Engineer: How does the starting nanobody sit on its target, a ferredoxin from Thermococcaceae?

Target: MKRVLHVDYSLCIGCETCQGICEFLHHGKPNIKIYYTMSGLPIPINCRHCEKAPCMDVCPSGAIYKDHDGAVIIDPDKCIGCYMCLAVCPFGVPSFDVKVKAVTKCNMCANRRELGLAPACSEMCPAEAIFFGKPEEVEENIRKRTAEKIARERISLEAFESVGKML

Starting design: QVQLQESGGGLEQPGGSLRLSCATSGVTGSILAIGWYRQAPGKQRELVATFFYNGRIYYADFVEGRFTISRDNAKNTVYLQMNGLRPEDTAVYYCHAFIRGYDDGRYYQYWGQGTQVTVSS

The predicted pose of the binder on its target:
């Protein structure tokens, strides 16, 4: 049964907890990292486990496949280090891991999922900005959090509009 | 239309040599990878040797230094020099390319028709 991992950038507070726990679990290489825009907005960049995964399509050794959850996985034993997956990834997330001696990226915490646990980044996010689960469950949870955000922003927007300016 | 046209296959004795050629035409993009795969009867297609966009050259372990991939950019041709041929090298050899299109930025795979290499036992 397909499960998804989704990051809502509008909820991210830039604390880097997801990066730190991912780094801890993956021998010092974080597969999700916070990048800051020129305006200072924190954006977590991670593998999106794309449905039409270009990295899988271009892999010449067949090292990249989808598991039972739909997570896009790189088999390090089959990786030949060609970087084709990096060349075609719109997010630039695959990179070489010297300890594994292969290109690696987020695997949706495959070992944790085998134990019935959610990816660590989603469980540890203090802003609850990272959602994991079946698509319909994630969509419902996003809608609930979006409704809460809209309500707060409507209150702020109404206060802002009372000063007579909207820019 | 991108086309890959192989030539140079044939029958050879163990220890012999063959040179495969792959002429490319109609390329309207950047070549991300171009090289050679092979498929023996009843086996899955396997990578033999390839050029990658970043300048790397890869050889499969079974090549064991016997094959050399080269290219002539003026002729748009990629070569596979096969020395020290063994009966287990018997297969259809395919030219293969990954190309990113200039117009849409999408990548595409292209295969040649294949050329038979047979090494007598």
């Amino acid at each position: 049964m397909k499960r998804v991992l989704h990051v809502d950038y509008s909820l991210c507070i830039g604390c880097e907890t997801c990066q730190g726990i991912c780094e801890f679990l993956h021998h010092g290489k974080p597969n999700i990292k916070i990048y800051y825009t020129m305006s200072g907005l924190p954006i977590p960049i991670n593998c999106r486990h794309c449905e039409k995964a270009p990295c899988m399509d271009v892999c010449p050794s067949g090292a990249i496949y989808k598991d039972h959850d739909g997570a896009v996985i790189i088999d390090p034993d089959k990786c030949i280090g060609c970087y084709m997956c990096l060349a075609v990834c719109p997010f630039g997330v695959p990179s070489f891991d010297v300890k594994v001696k292969a290109v690696t990226k987020c695997n949706m915490c495959a070992n944790r999922r085998e134990l019935g646990l959610a990816p660590a980044c989603s469980e540890m996010c203090p802003a609850e900005a990272i959602f994991f689960g079946k698509p319909e469950e994630v969509e419902e949870n996003i809608r609930k959090r979006t409704a809460e955000k809209i309500a707060r922003e409507r209150i702020s927007l109404e206060a802002f509009e009372s000063v007579g300016k909207m820019l | 239309q991108v086309q890959l046209q192989e030539s140079g296959g044939g029958l050879e004795q163990p220890g012999g040599s063959l040179r495969l050629s792959c002429a490319t035409s109609g390329v309207t993009g950047s070549i991300l990878a171009i090289g050679w795969y092979r498929q023996a009867p009843g086996k899955q297609r396997e990578l033999v040797a390839t050029f990658f966009y970043n300048g790397r050259i890869y050889y499969a372990d079974f090549v064991e230094g016997r094959f050399t991939i080269s290219r002539d950019n003026a002729k748009n041709t990629v070569y596979l020099q096969m020395n020290g041929l063994r009966p287990e090298d018997t297969a259809v050899y395919y030219c293969h390319a990954f190309i990113r299109g200039y117009d849409d930025g999408r990548y595409y795979q292209y295969w040649g028709q294949g050329t038979q290499v047979t090494v007598s036992s």

Analyst: Its CDR loops cover a largely hydrophobic patch of helices and loops. CDR1 meets target M84, CDR2 reaches P60, I80 through M84 and A87, and CDR3 extends to D57, V58 and V88. Numbering is sequential along each chain, not an antibody scheme. All structures and binding effects here are computed, not measured.

Engineer: Trial 1 combines Y53F and Y58D in CDR2. Binder Y53 hydrogen-bonds to target Y83's backbone and touches Y83, M84 and A87; binder Y58 touches I80. What happens to binding?

Analyst: Predicted binding is impaired, with no reliable pose. Losing a hydroxyl or putting a charge beside hydrophobic I80 could each be responsible.

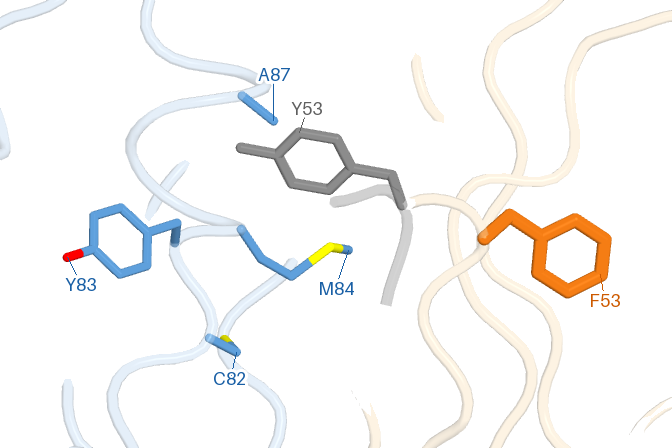
Y53F overlaid on the earlier pose near target Y83, M84 and A87, with the old side chain gray, the new orange and the target blue. These views use one predicted model apiece and draw its polar contacts as dashes; some don't hold up in repeat predictions, and the text doesn't count them.

Engineer: Trial 2 is F52W. Binder F52 rests against target P60, I80, C82 and M84. Any penalty?

Analyst: Yes, a predicted penalty, and the placement becomes uncertain. Tryptophan is probably too bulky here.

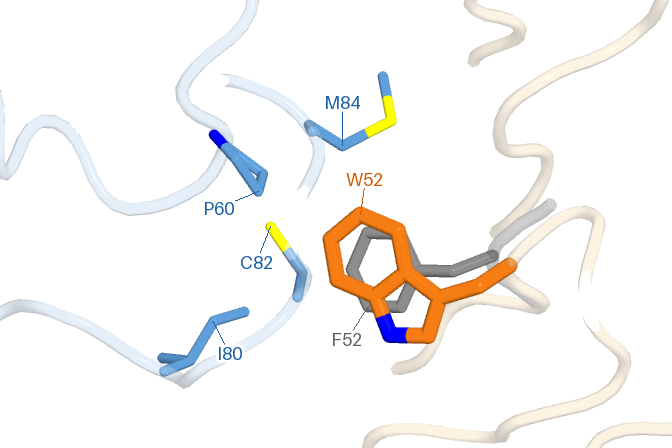
F52W overlaid near target P60, I80, C82 and M84.

Engineer: Trial 3 pairs F52L with Y107L. CDR3's Y107 touches target P54, D57, V58 and V88 and hydrogen-bonds to D57. Does recognition improve?

Analyst: No, predicted recognition worsens, without a dependable pose. Leucines stay hydrophobic, but may miss the rings' broad contact and cannot supply that hydrogen bond.

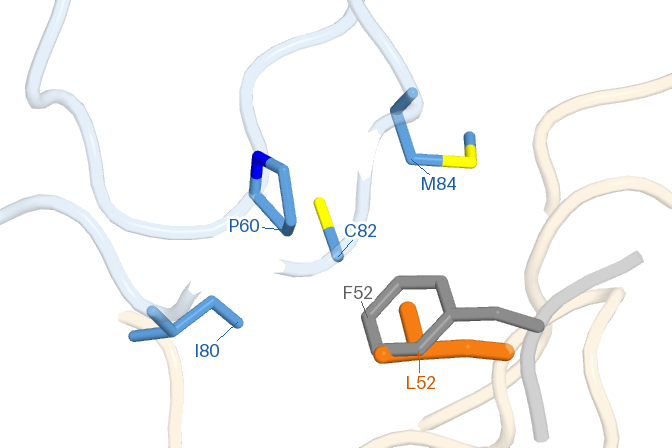
F52L beside target P60, I80, C82 and M84.

Engineer: Trial 4 is R56F. CDR2's R56 touches target G81 and hydrogen-bonds to the I80 and G81 backbone. Better, worse or equivalent?

Analyst: A better binder, as modeled. F56 gives up the hydrogen bonds and lies against G81 and C82, so nonpolar contact apparently compensates in this pose. R56F is carried forward.

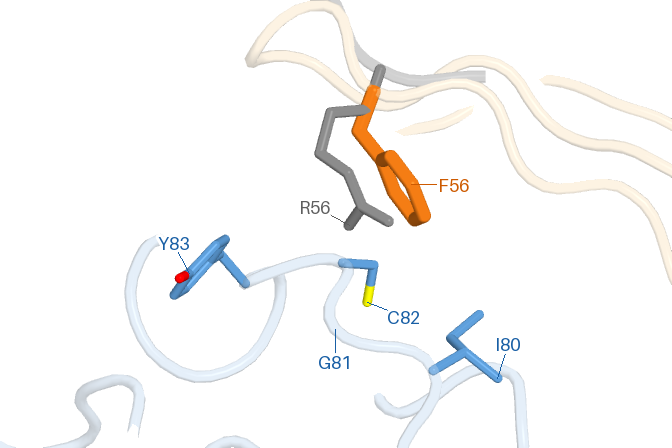
R56F beside target I80, G81, C82 and Y83.

Engineer: Trial 5 adds A33P and R100W. Binder A33 touches target M84, and R100 hydrogen-bonds to A87's backbone. What does that do?

Analyst: It greatly impairs predicted binding against the best design so far, and no clear pose emerges. Proline may distort CDR1, or tryptophan may fit poorly where arginine reached the backbone.

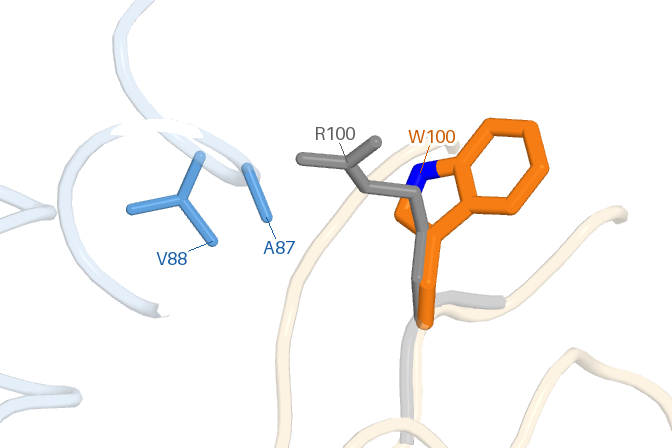
R100W overlaid near target A87 and V88.

Engineer: Trial 6 tries A33F and F98R. Both original residues touch target M84, and F98 also meets D57 and V58. Is there a cost?

Analyst: A large predicted one, with the pose unresolved. Arginine might pair with D57, but charge and added bulk beside M84 plausibly outweigh that.

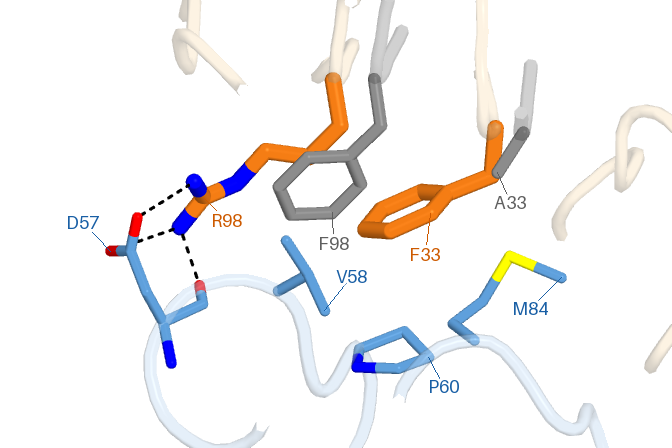
F98R and A33F beside target D57, V58, P60 and M84.

Engineer: Trial 7 joins F52I and R100Y, changing the ring by target I80 and C82 and the arginine bonded to A87. Is recognition better?

Analyst: No, it is predicted to be far worse, with no trustworthy placement. Branched isoleucine may fill the ring's space badly, though the arginine's loss could also matter.

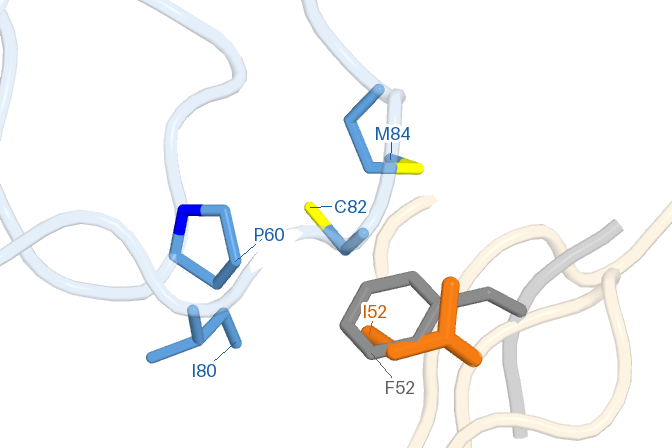
F52I beside target P60, I80, C82 and M84.

Engineer: Trial 8 uses F52V and Y107K, replacing that same ring and the tyrosine by target D57 and V58. Your evaluation?

Analyst: A far worse binder in the prediction, with no settled pose. Valine may leave a gap, and lysine, though attracted to D57, is a poor cover for nonpolar neighbors.

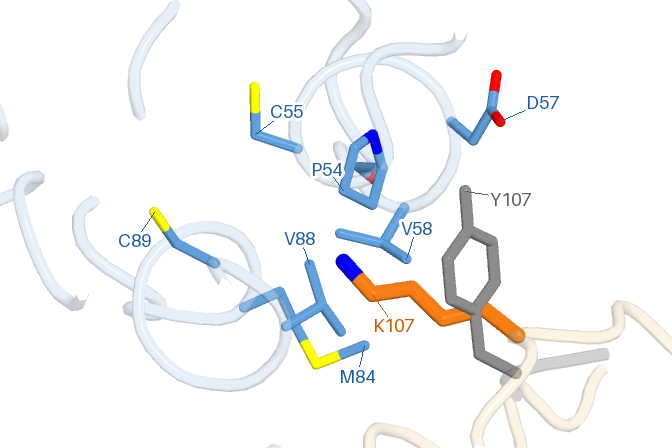
Y107K overlaid near target P54, D57, V58 and V88.

Engineer: Trial 9 brings Y53K and F56W. Binder Y53 lies along target Y83, M84 and A87, and F56 against G81 and C82. How does binding respond?

Analyst: Predicted binding drops sharply, and the pose is indeterminate. Charge beside M84 or crowding near G81 could explain it.

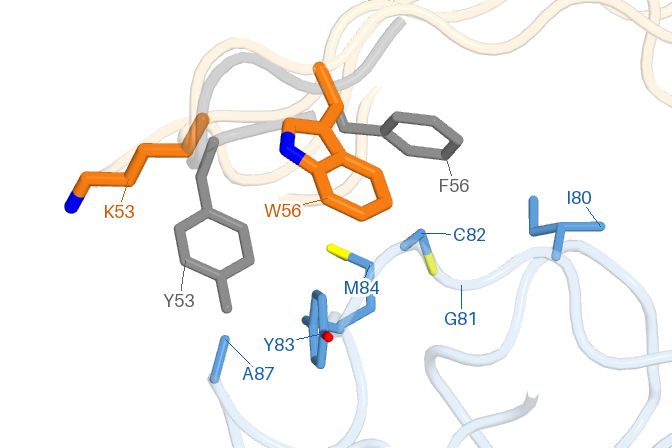
F56W and Y53K overlaid near target G81, C82, Y83 and M84.

Engineer: Trial 10 is Y58L alone, at the tyrosine touching target I80. Any binding penalty?

Analyst: Yes, a large predicted penalty, without a reliable pose. Hydrophobicity alone seems insufficient; tyrosine's reach or flat shape probably matters.

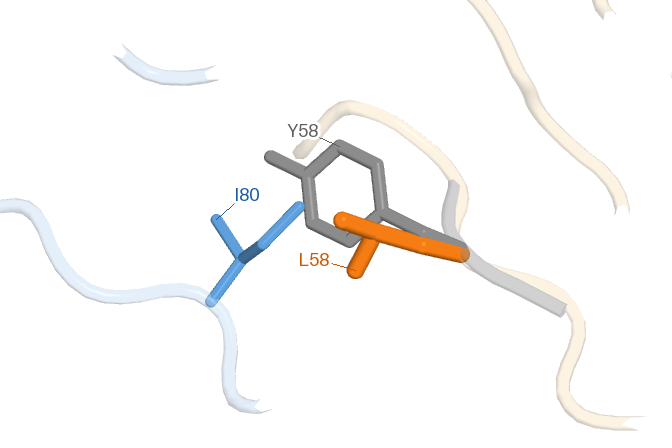
Y58L overlaid near target I80.

Engineer: Trial 11 combines Y53R and Y107W. These tyrosines hydrogen-bond to target Y83's backbone and to D57, respectively. Does recognition improve?

Analyst: No, modeled recognition is far worse, and placement is unclear. Arginine brings charge to a nonpolar patch and tryptophan changes the ring's shape; either might be the cause.

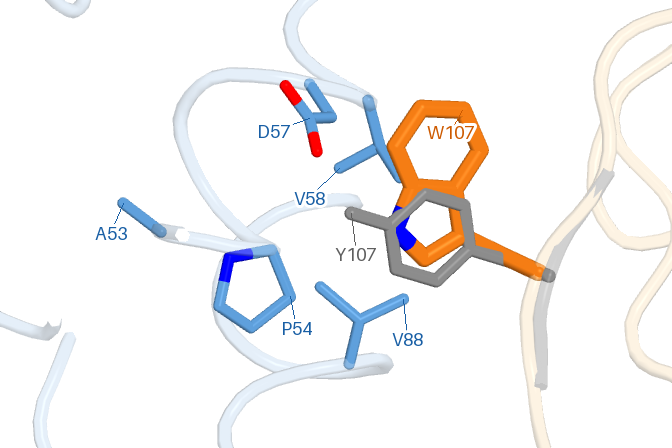
Y107W overlaid near target P54, D57, V58 and V88.

Engineer: Trial 12 pairs L32Y with R106S. CDR1's L32 touches target M84, while CDR3's R106 has no persistent contact. Better, worse or equivalent?

Analyst: Better, by prediction, and both replacements stay. Y32 keeps the M84 contact and hydrogen-bonds to C82's backbone, while S106 makes no lasting contact. The pose shifts: framework Y37 meets P60 and F98 gains A87 and V88, while A33 leaves M84 and F52 leaves P60 and M84. The new bond may help, but neither replacement is tested alone.

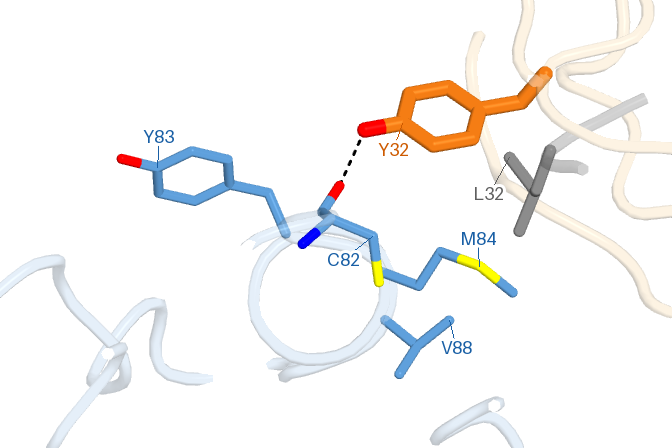
L32Y beside target C82, Y83, M84 and V88.

Engineer: Trial 13 applies F56R and G101D. Neither old residue consistently touches the target in the current pose. What is the effect?

Analyst: Predicted binding is enhanced, and both carry forward. The restored R56 hydrogen-bonds to target I80's backbone, while D101 has no regular contact. The shifted pose may suit arginine better, although an indirect effect of D101 is possible.

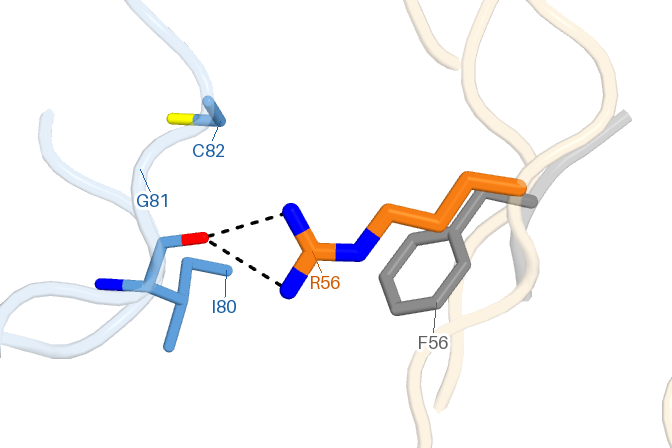
F56R beside target I80, G81 and C82.

Engineer: Trial 14 tries R56E and Y107I. Binder R56 bonds to target I80, and Y107 now touches A87. Any cost?

Analyst: Yes, a heavy predicted cost, with no dependable pose. Glutamate cannot donate a hydrogen bond to a backbone carbonyl, and isoleucine may fall short of A87.

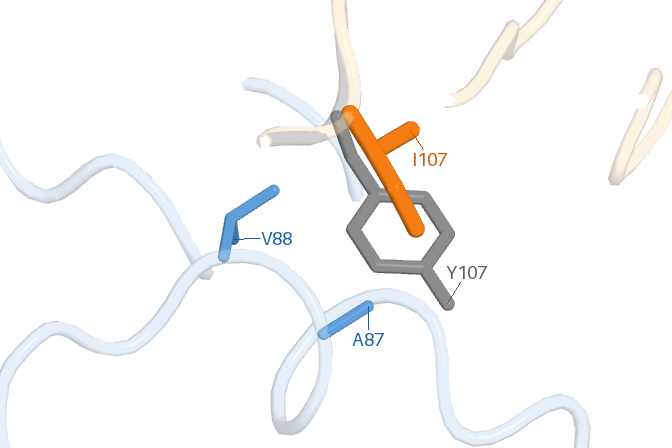
Y107I overlaid near target A87 and V88.

Engineer: Trial 15 combines F52D and F98M. Binder F52 touches target I80 and C82; F98 touches V58, M84, A87 and V88. Is recognition improved?

Analyst: No, predicted recognition worsens greatly, and the pose is unresolved. Burying aspartate is probably costly, and flexible methionine may not match the ring's fit.

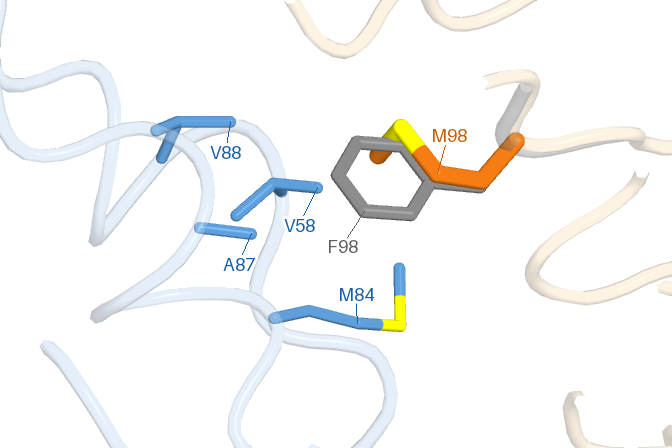
F98M overlaid near target V58, M84, A87 and V88.

Engineer: Trial 16 is I99L with Y108P, at CDR3 positions lacking stable target contacts. How does it compare?

Analyst: It is predicted to be far worse, with no clear placement. Contacts don't explain this; proline may disturb the loop holding F98 and Y107.

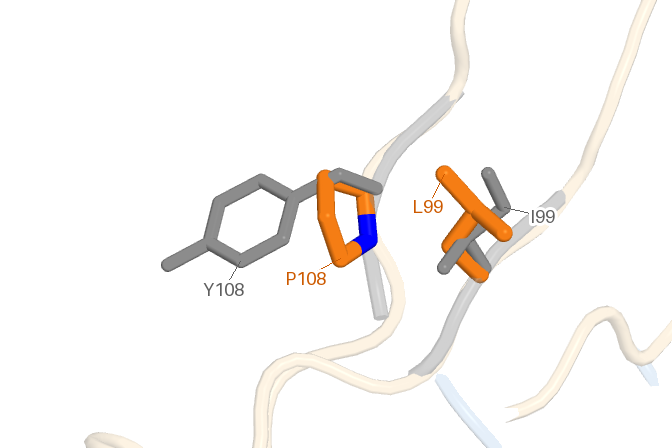
I99L and Y108P overlaid on the earlier pose, with no target residue close enough to draw.

Engineer: Which design is best overall?

Analyst: Trial 13's, which differs from the start by L32Y, G101D and R106S. It is predicted to bind far better, with moderate confidence in its interface.

Final design: QVQLQESGGGLEQPGGSLRLSCATSGVTGSIYAIGWYRQAPGKQRELVATFFYNGRIYYADFVEGRFTISRDNAKNTVYLQMNGLRPEDTAVYYCHAFIRDYDDGSYYQYWGQGTQVTVSS

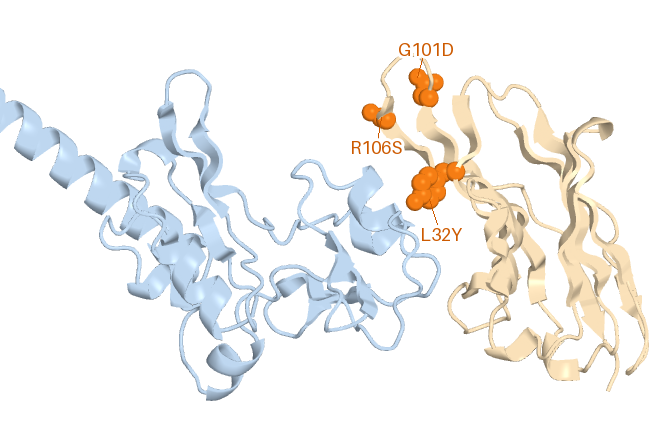
The final complex, with the target pale blue, the binder pale orange and side chains that differ from the start as orange spheres.

Engineer: So what does this target want from a binder?

Analyst: The predictions favor aromatic side chains over its nonpolar patch: binder F52 against target I80 and C82, Y58 against I80, F98 across V58, M84, A87 and V88, and Y107 at A87. Framework Y37 and L47 cover P60. Hydrogen-bond donors complete the interface: Y32 to C82's backbone, R56 to I80's backbone and Q109 to D57. The preference at binder position 56 appears to depend on the pose.

The clearest things to avoid are tryptophan at binder position 52 and leucine at 58, each unfavorable alone. Paired replacements also argue, less directly, against swapping interface rings for aliphatic or charged side chains, and against proline at 33 or 108.